# Shaping an antibody against the anti-sigma F factor antagonist

A glutamate projects from a helix near the C-terminus of the target, the anti-sigma F factor antagonist of Bacillales, and both chains of the starting antibody Fv reach toward it. The structures and binding outcomes described here are predictions, with no experimental measurements behind them.

Target: MALQSYFVQMDDVLIIRLDGELDHHATKELKRRWQEAIEREDIQHIVLNLEHLTFMDSSGIGIILGRYKEIEAKNGEIVICAVHPSVERLLTMAGIFKIIRKEASEETALLCLGGV

Starting design: VH: QVQLVQSGAEVKKPGASVKVSCKASGYTSTLLVDHWVRQAPGQGLEWMGYILNYDSYTKYAQNFQDRVTMTRDTSISTAYMELSRLRSDDTAVYYCARIYIARGKGFKEYWGQGTTVTVSS VL: DIVMSQSPSSLSASVGDRVTITCKSSQSLASPDGKKNFLAWYQQKPGKSPKLLIYWGDKLQSGVPDRFSGSGSGTDFTLTISSLQPEDFATYYCQQFEDGRTFGQGTKLEIK

Co-folded model of the target and the binder:
């Protein structure tokens, strides 16, 4: 299953929605698009929506951690939302949720970034 | 100030579809989400789903997943909720609610006046 | 799905009374840092759309009288009206907004 990615900007928040499978075949293109988007001066925060992501392997962890460090350097935050149980287990075992906030939905992620 | 005006009352037969509109007047900051909520006669409020941000991302309540479609026409500031395969127990008032992010002030929530949909043979 | 249980289902009270309404969720609504709760309170009068009173569990919406207050955390929440006014006779709903937006079944507050 190929990976589709959708990039949407709302104010200073970059919303990234992943659909399909994030494996080593998909990581080069996703990393390139993500890095280009973050270089924009008006991007401060990221919401990563995994609602339609059915699979992720360890190569996906590296992509997330790299972008986390880039956003943290701008004093921004990355929030992951709508994670399926299998992907959640992987991210939990990798310690991702010790440093990256998890929310149930894209709405809740945006409310936490915009309203607090 | 934002005002939400919904389309008028509808009478439908079982098996039909209904499409309710919700048009905003006035402008504020960034639109976050349109929610749809219904209320059967004498009953409580029931959330149906939402449509989020500019590219029409949607999330539906489990009970409506296979019958509801939410869309937007940004050129006329209007959101739509379509419910198909209507049953008599879909008789209700249908509300839209809009949430906007106000920079530095959190968010604001506005409700439409409601649209009565009656499903009868 | 997060289930919201509200009590009582109806309540009779007089102007000037202190009224409390409780709401319980099937799972915690607390934010990860424990400082906010994904819970709101609404007022609805017959024939009218709902009106937001309280958000984040205890934050008073602009324009809402300060006789309304919200308290509680995690799974247990309370709406309090400190001195009931004639215009407060309505149905009250709690709502979680952590995942979707499910409502409690409502509490009808009637004048005695």
């Amino acid at each position: 299953m190929a990976l589709q990615s959708y990039f949407v900007q709302m104010d200073d928040v970059l919303i990234i929605r992943l659909d399909g499978e994030l494996d080593h075949h998909a990581t080069k293109e996703l990393k390139r698009r993500w890095q280009e988007a973050i270089e924009r001066e008006d991007i401060q925060h990221i919401v990563l929506n995994l609602e339609h992501l059915t699979f992720m392997d360890s190569s996906g962890i590296g992509i997330i951690l790299g972008r986390y460090k880039e956003i943290e350097a701008k004093n921004g935050e990355i929030v992951i939302c709508a994670v399926h149980p299998s992907v959640e287990r992987l991210l939990t075992m990798a310690g991702i949720f010790k440093i990256i906030r998890k929310e149930a939905s894209e709405e809740t992620a945006l409310l936490c970034l915009g309203g607090v | 100030q934002v005002q939400l005006v919904q389309s008028g009352a509808e009478v439908k037969k079982p098996g039909a579809s209904v499409k309710v509109s919700c048009k905003a007047s006035g402008y504020t900051s960034t639109l976050l989400v349109d929610h749809w909520v219904r209320q059967a006669p004498g009953q409580g409020l029931e959330w149906m789903g939402y449509i989020l941000n500019y590219d029409s991302y949607t999330k539906y309540a489990q009970n409506f997943q296979d019958r509801v479609t939410m869309t937007r026409d940004t050129s006329i500031s209007t959101a739509y909720m379509e419910l198909s395969r209507l049953r008599s127990d879909d008789t209700a008032v249908y509300y839209c609610a809009r949430i906007y992010i106000a920079r530095g002030k959190g968010f604001k929530e506005y409700w439409g006046q409601g649209t009565t949909v009656t499903v009868s043979s | 799905d997060i289930v919201m249980s509200q009590s009582p289902s109806s309540l009779s009270a007089s102007v000037g009374d202190r009224v409390t309404i409780t709401c319980k969720s099937s799972q915690s609504l607390a934010s990860p840092d424990g400082k906010k709760n994904f819970l709101a309170w609404y007022q609805q009068k017959p024939g009218k759309s709902p009106k937001l009173l309280i958000y984040w569990g205890d934050k008073l919406q602009s324009g809402v009288p300060d006789r309304f207050s919200g308290s509680g955390s995690g799974t247990d929440f309370t709406l309090t009206i400190s001195s009931l006014q004639p215009e407060d006779f309505a149905t009250y709903y709690c709502q979680q907004f952590e995942d979707g937006r499910t409502f409690g079944q409502g509490t009808k507050l009637e004048i005695k």

Numbering runs sequentially along each chain and follows no antibody convention. Each variant is built on the running best, initially the starting design.

## Heavy-chain L to Y at position 31

Heavy-chain L31, in CDR-H1, only grazes target M10. With tyrosine here, the variant comes out behind in the prediction. Its placement on the target is uncertain, so contacts cannot explain the loss.

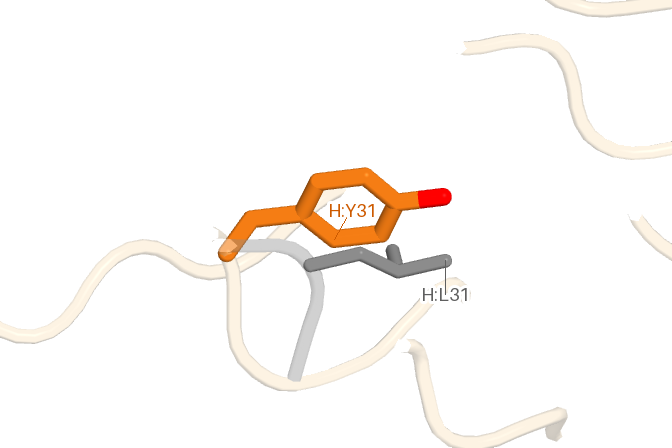
Heavy-chain L to Y at position 31, with the old side chain gray, the new one orange, and no target residue (blue in other close-ups) near enough to draw. The close-ups each come from a single predicted structure, whose polar contacts are dashed; only those that persist from model to model count as bonds in the text.

## Heavy-chain I to L at position 101 and light-chain E to T at position 98

Heavy-chain I101, in CDR-H3, brushes target G114, while light-chain E98, in CDR-L3, hydrogen bonds through its backbone to target T108. After both swaps, predicted binding is essentially unchanged.

The leucine rests against target L110 and L111, and heavy-chain R103 gains contact with target H45 and G114. The threonine only skims target A104, S105 and T108, without the backbone bond. Gains and losses may cancel, and neither swap is kept.

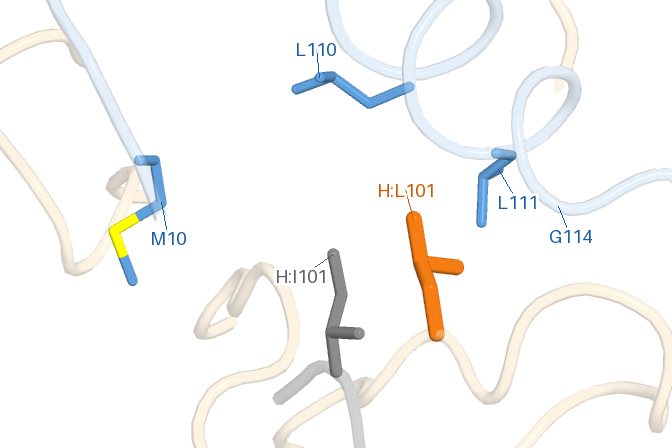
Heavy-chain I to L at position 101, with target M10, L110, L111 and G114.

## Heavy-chain H to Y at position 35 and Y to D at position 57

Heavy-chain H35, in CDR-H1, hydrogen bonds to the projecting glutamate, target E107. Heavy-chain Y57, in CDR-H2, lies against target R17 and hydrogen bonds to target E51. Predicted affinity falls when both are replaced.

No reliable arrangement emerges. Tyrosine may crowd E107, or aspartate may be repelled by E51, but their effects cannot be separated.

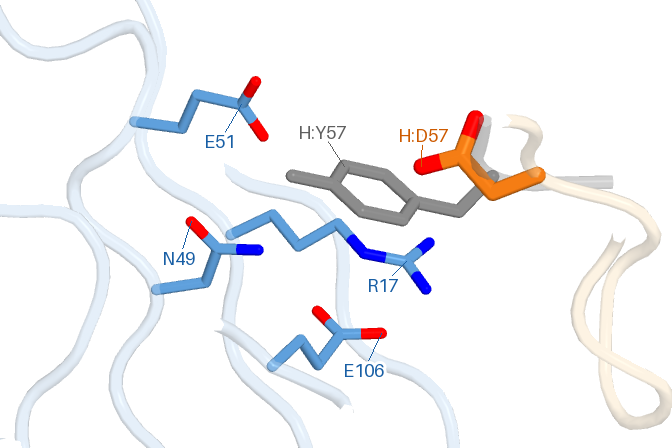
Heavy-chain Y to D at position 57, with target R17, N49, E51 and E106.

## Heavy-chain V to H at position 33

Heavy-chain V33, in CDR-H1, makes marginal contact with target E107. With histidine in its place, predicted binding is reduced. The complex is too uncertain to interpret, although a larger, polar ring could plausibly disturb the residues gathered around E107.

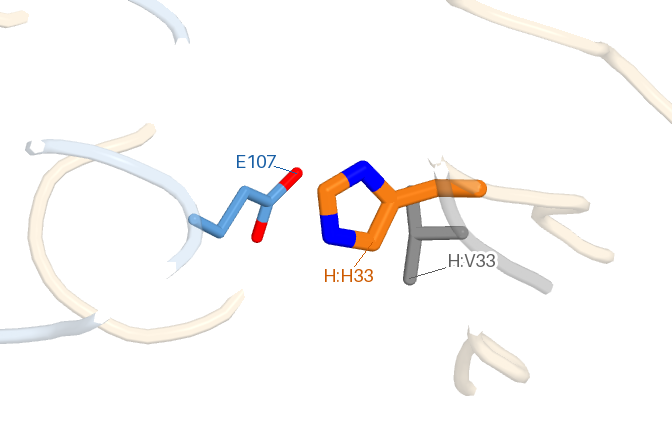
Heavy-chain V to H at position 33, with target E107.

## Heavy-chain Y to I at position 50 and L to E at position 52

In CDR-H2, heavy-chain Y50 leans on target E107, and heavy-chain L52 on target E106. The double swap comes out far behind in the prediction.

The variant has no dependable docking geometry. A new carboxylate beside these glutamates probably brings repulsion, and losing the aromatic ring may add to the cost.

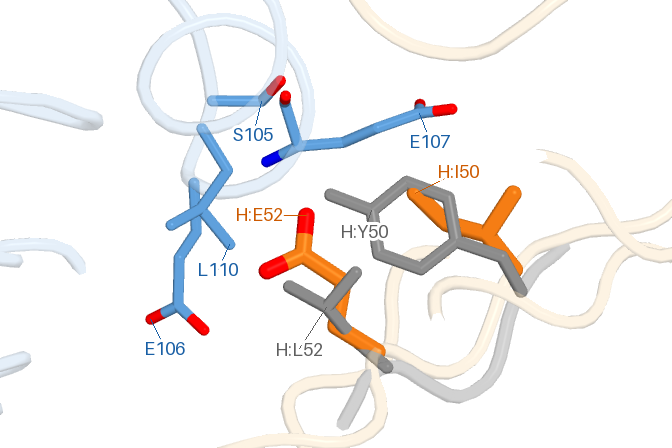
Heavy-chain Y to I at position 50 and L to E at position 52, overlaid on the earlier design's pose, with target S105, E106, E107 and L110.

## Light-chain R to D at position 101

Light-chain R101, in CDR-L3, forms a salt bridge with target E107. When aspartate reverses its charge, predicted affinity falls sharply.

The new contacts cannot be assigned with confidence, but the likely cause is that an attraction to E107 becomes a repulsion.

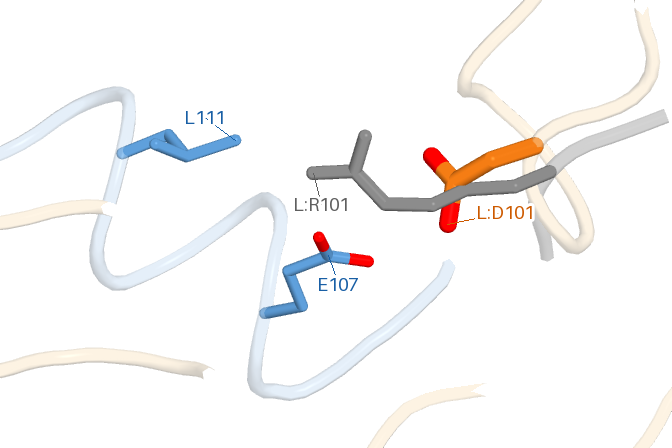
Light-chain R to D at position 101, with target E107 and L111.

## Light-chain P to S at position 32

Light-chain P32, in CDR-L1, lightly touches target E103. Serine leaves predicted binding about the same.

It hydrogen bonds to target R101 and E103, and light-chain W56 gains contact with target L111. The new bonds may do little more than replace bonds to water. The starting design remains the running best.

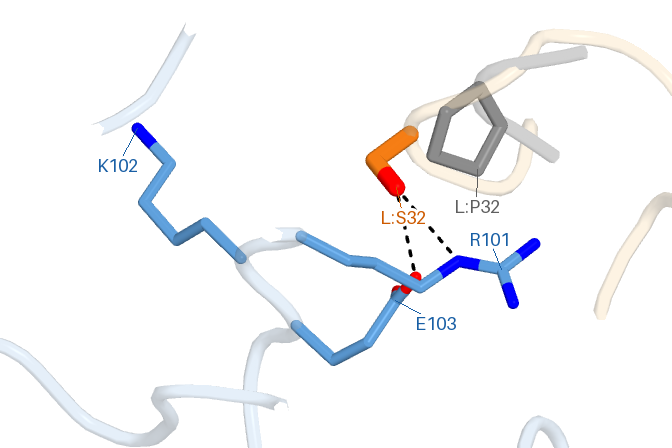
Light-chain P to S at position 32, with target R101, K102 and E103.

## Heavy-chain L to Y at position 31 and light-chain F to Y at position 38

Heavy-chain L31 grazes target M10, while light-chain F38, in CDR-L1, sits against target T108 and C112. With tyrosine at both positions, predicted affinity rises, and this variant becomes the running best.

Heavy-chain Y31 still scarcely reaches M10. Light-chain Y38, however, hydrogen bonds to target E103 and the backbone of target A104, and lies against A104 and T108. Nearby, light-chain K36 gains a salt bridge to E103, though some contacts elsewhere disappear, including the bond from heavy-chain Y57 to target E51.

Because the heavy-chain swap alone lowers predicted affinity, the hydroxyl of Y38 is the likelier source of the gain, although that swap is not tested alone. Both are carried forward.

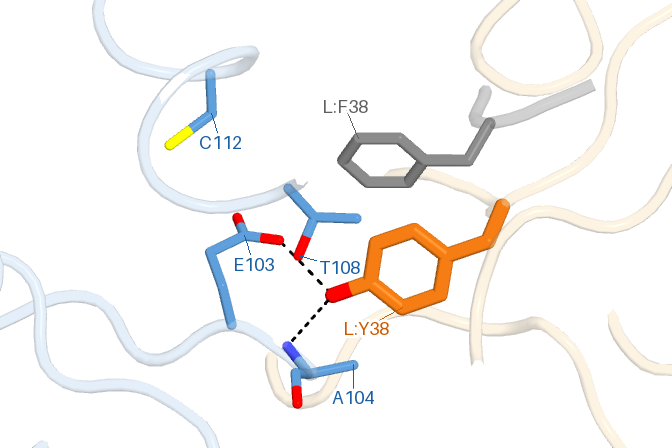
Light-chain F to Y at position 38, with target E103, A104, T108 and C112.

## Heavy-chain Y to F at position 54 and G to L at position 106

Heavy-chain Y54, in CDR-H2, nestles among target V8, M10, I15 and L110 and hydrogen bonds to target E106. Heavy-chain G106, in CDR-H3, bonds backbone to backbone with target G114. Predicted affinity is lower with these swaps.

Phenylalanine keeps the hydrophobic contacts but cannot bond to E106, and leucine merely brushes target G114 and G115. The salt bridge from light-chain K36 also disappears, while heavy-chain Y57 regains contacts. Either swap could be responsible, since each gives up a hydrogen bond.

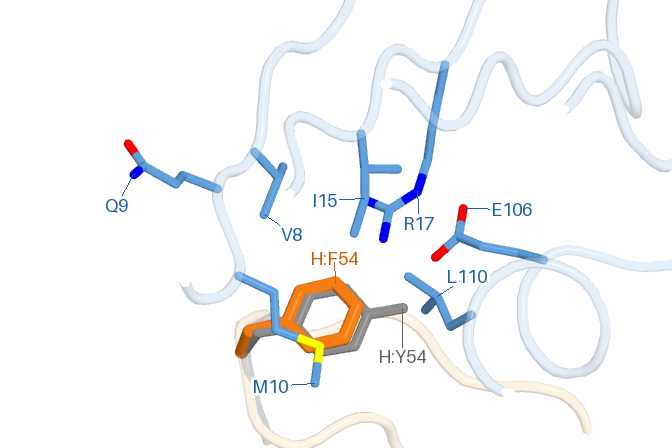
Heavy-chain Y to F at position 54, with target V8, M10, I15, E106 and L110.

## Heavy-chain A to Y at position 102

Heavy-chain A102, in CDR-H3, has only glancing contact with target G114. The tyrosine variant comes out ahead in the prediction and becomes the running best.

The ring itself hardly meets G114, so direct contacts do not explain the gain. Neighbouring heavy-chain I101 trades target M10 for L110, and light-chain W56 leaves target C112, which may reflect a small adjustment in fit.

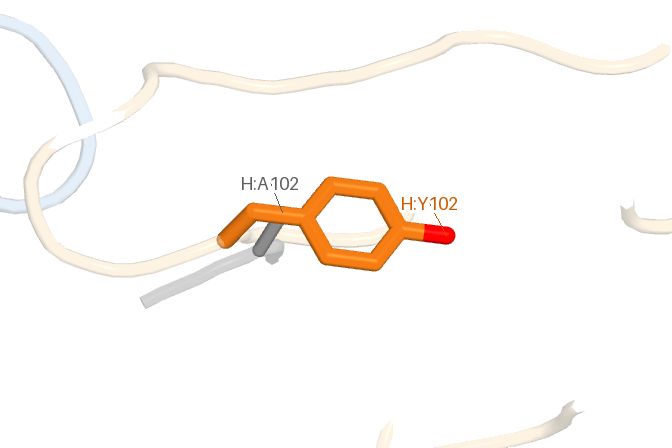
Heavy-chain A to Y at position 102, with no target residue near enough to draw.

## Light-chain E to T at position 98

In the running best, light-chain E98 only skims target A104 and S105. With threonine introduced on its own, predicted binding is improved, and the swap is kept.

The backbone of T98 hydrogen bonds to S105. Light-chain D99 also settles against S105, despite approaching the like charge of target E51. A short, neutral side chain may let the loop sit closer to this acidic surface. The same swap brought no gain alongside heavy-chain L101 in the starting design, so its value appears to depend on context.

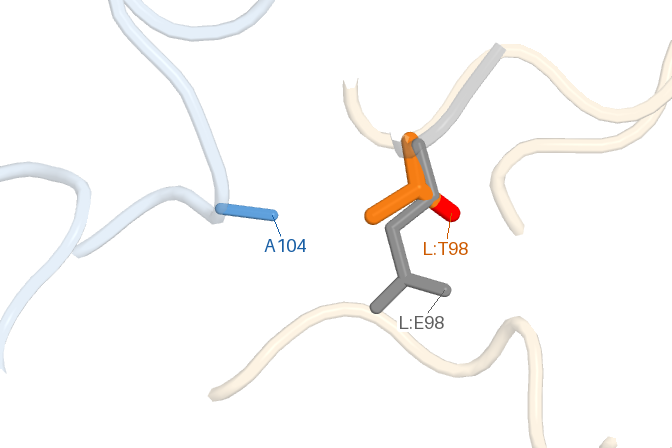
Light-chain E to T at position 98, with target A104.

## Light-chain Y to S at position 38

Light-chain Y38 hydrogen bonds to target E103 and the A104 backbone while resting on target A104 and T108. On the swap to serine, predicted binding is greatly reduced.

Serine retains only faint contact with T108, and light-chain P32 loses its packing against E103. A hydroxyl alone seems insufficient: the ring probably supplies both contact surface and the reach needed for bonding.

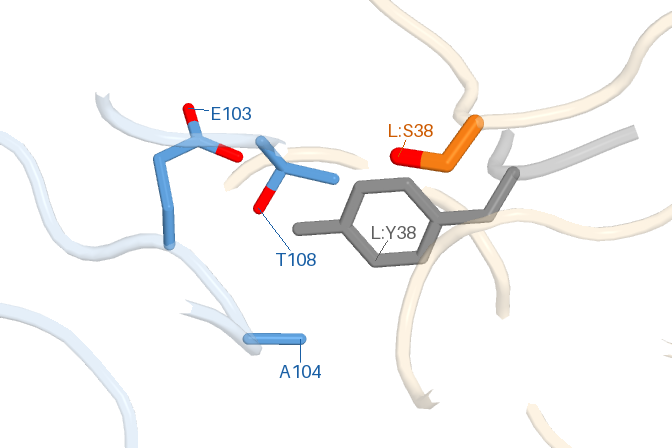
Light-chain Y to S at position 38, with target E103, A104 and T108.

## Heavy-chain H to L at position 35 and light-chain Y to W at position 55

Heavy-chain H35 hydrogen bonds to target E107, whereas light-chain Y55, in the framework, has no persistent target contact. Predicted affinity is much lower for this variant.

Leucine makes no stable contact with the target, tryptophan just reaches target V116, and heavy-chain I101 loses target L111. Depriving E107 of a polar partner is a plausible cause, consistent with the earlier variant that replaces H35, but neither isolates that position.

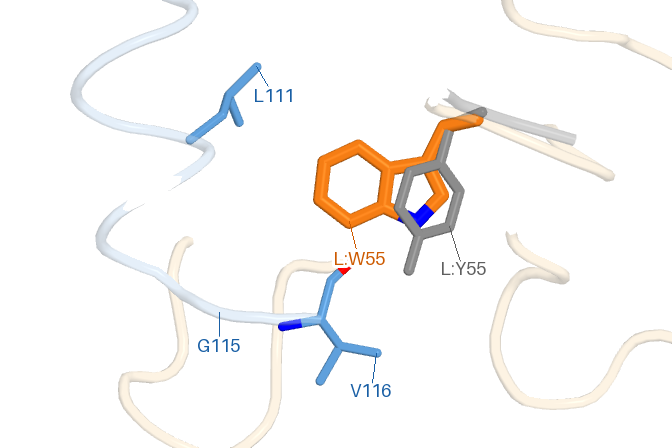
Light-chain Y to W at position 55, with target L111, G115 and V116.

## Light-chain T to D at position 98

Light-chain T98 hydrogen bonds through its backbone to target S105. Aspartate puts the variant far behind in the prediction.

It only grazes target A104 and S105, and light-chain D99 loses its contact with S105. Both acidic residues trail threonine in this background, suggesting that negative charge is unwelcome here and that shortening the side chain is not enough.

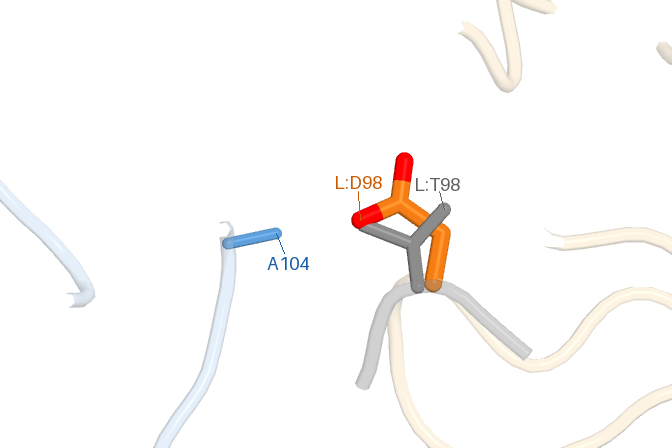
Light-chain T to D at position 98, with target A104.

## The resulting design and its interface

The best design overall combines heavy-chain L to Y at position 31 and A to Y at position 102 with light-chain F to Y at position 38 and E to T at position 98. Its predicted affinity is far higher than that of the starting design, and its interface is modelled with confidence.

Final design: VH: QVQLVQSGAEVKKPGASVKVSCKASGYTSTYLVDHWVRQAPGQGLEWMGYILNYDSYTKYAQNFQDRVTMTRDTSISTAYMELSRLRSDDTAVYYCARIYIYRGKGFKEYWGQGTTVTVSS VL: DIVMSQSPSSLSASVGDRVTITCKSSQSLASPDGKKNYLAWYQQKPGKSPKLLIYWGDKLQSGVPDRFSGSGSGTDFTLTISSLQPEDFATYYCQQFTDGRTFGQGTKLEIK

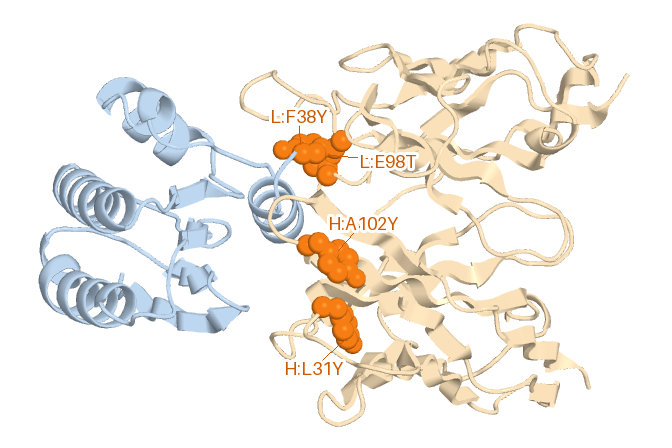
The whole final complex, with the target pale blue, the binder pale orange, and side chains that differ from the start as orange spheres.

The predictions favor a binder that meets target E107 with a positive charge and a hydrogen-bonding partner, here light-chain R101 and heavy-chain H35. Around target E103 to S105, they favor a tyrosine at light-chain 38, supported by light-chain K36, and a neutral threonine at light-chain 98.

The hydrophobic patch of target V8, M10, I15, L110 and L111 takes aliphatic and aromatic side chains, supplied by heavy-chain L32, Y54, I101 and F107 and light-chain W56. At its margins, heavy-chain D55 and R103 form salt bridges with target R17 and D12, respectively, while heavy-chain G104 and G106 bond to the backbone of target G114. Tyrosine is favored over alanine at heavy-chain 102, perhaps indirectly.

The predictions argue against adding acidic residues facing target A104 to E107 and against shrinking light-chain Y38. Less certainly, because the swaps come in pairs, they argue against trading the hydrogen bonds of heavy-chain H35, Y54 and G106 for greater hydrophobicity.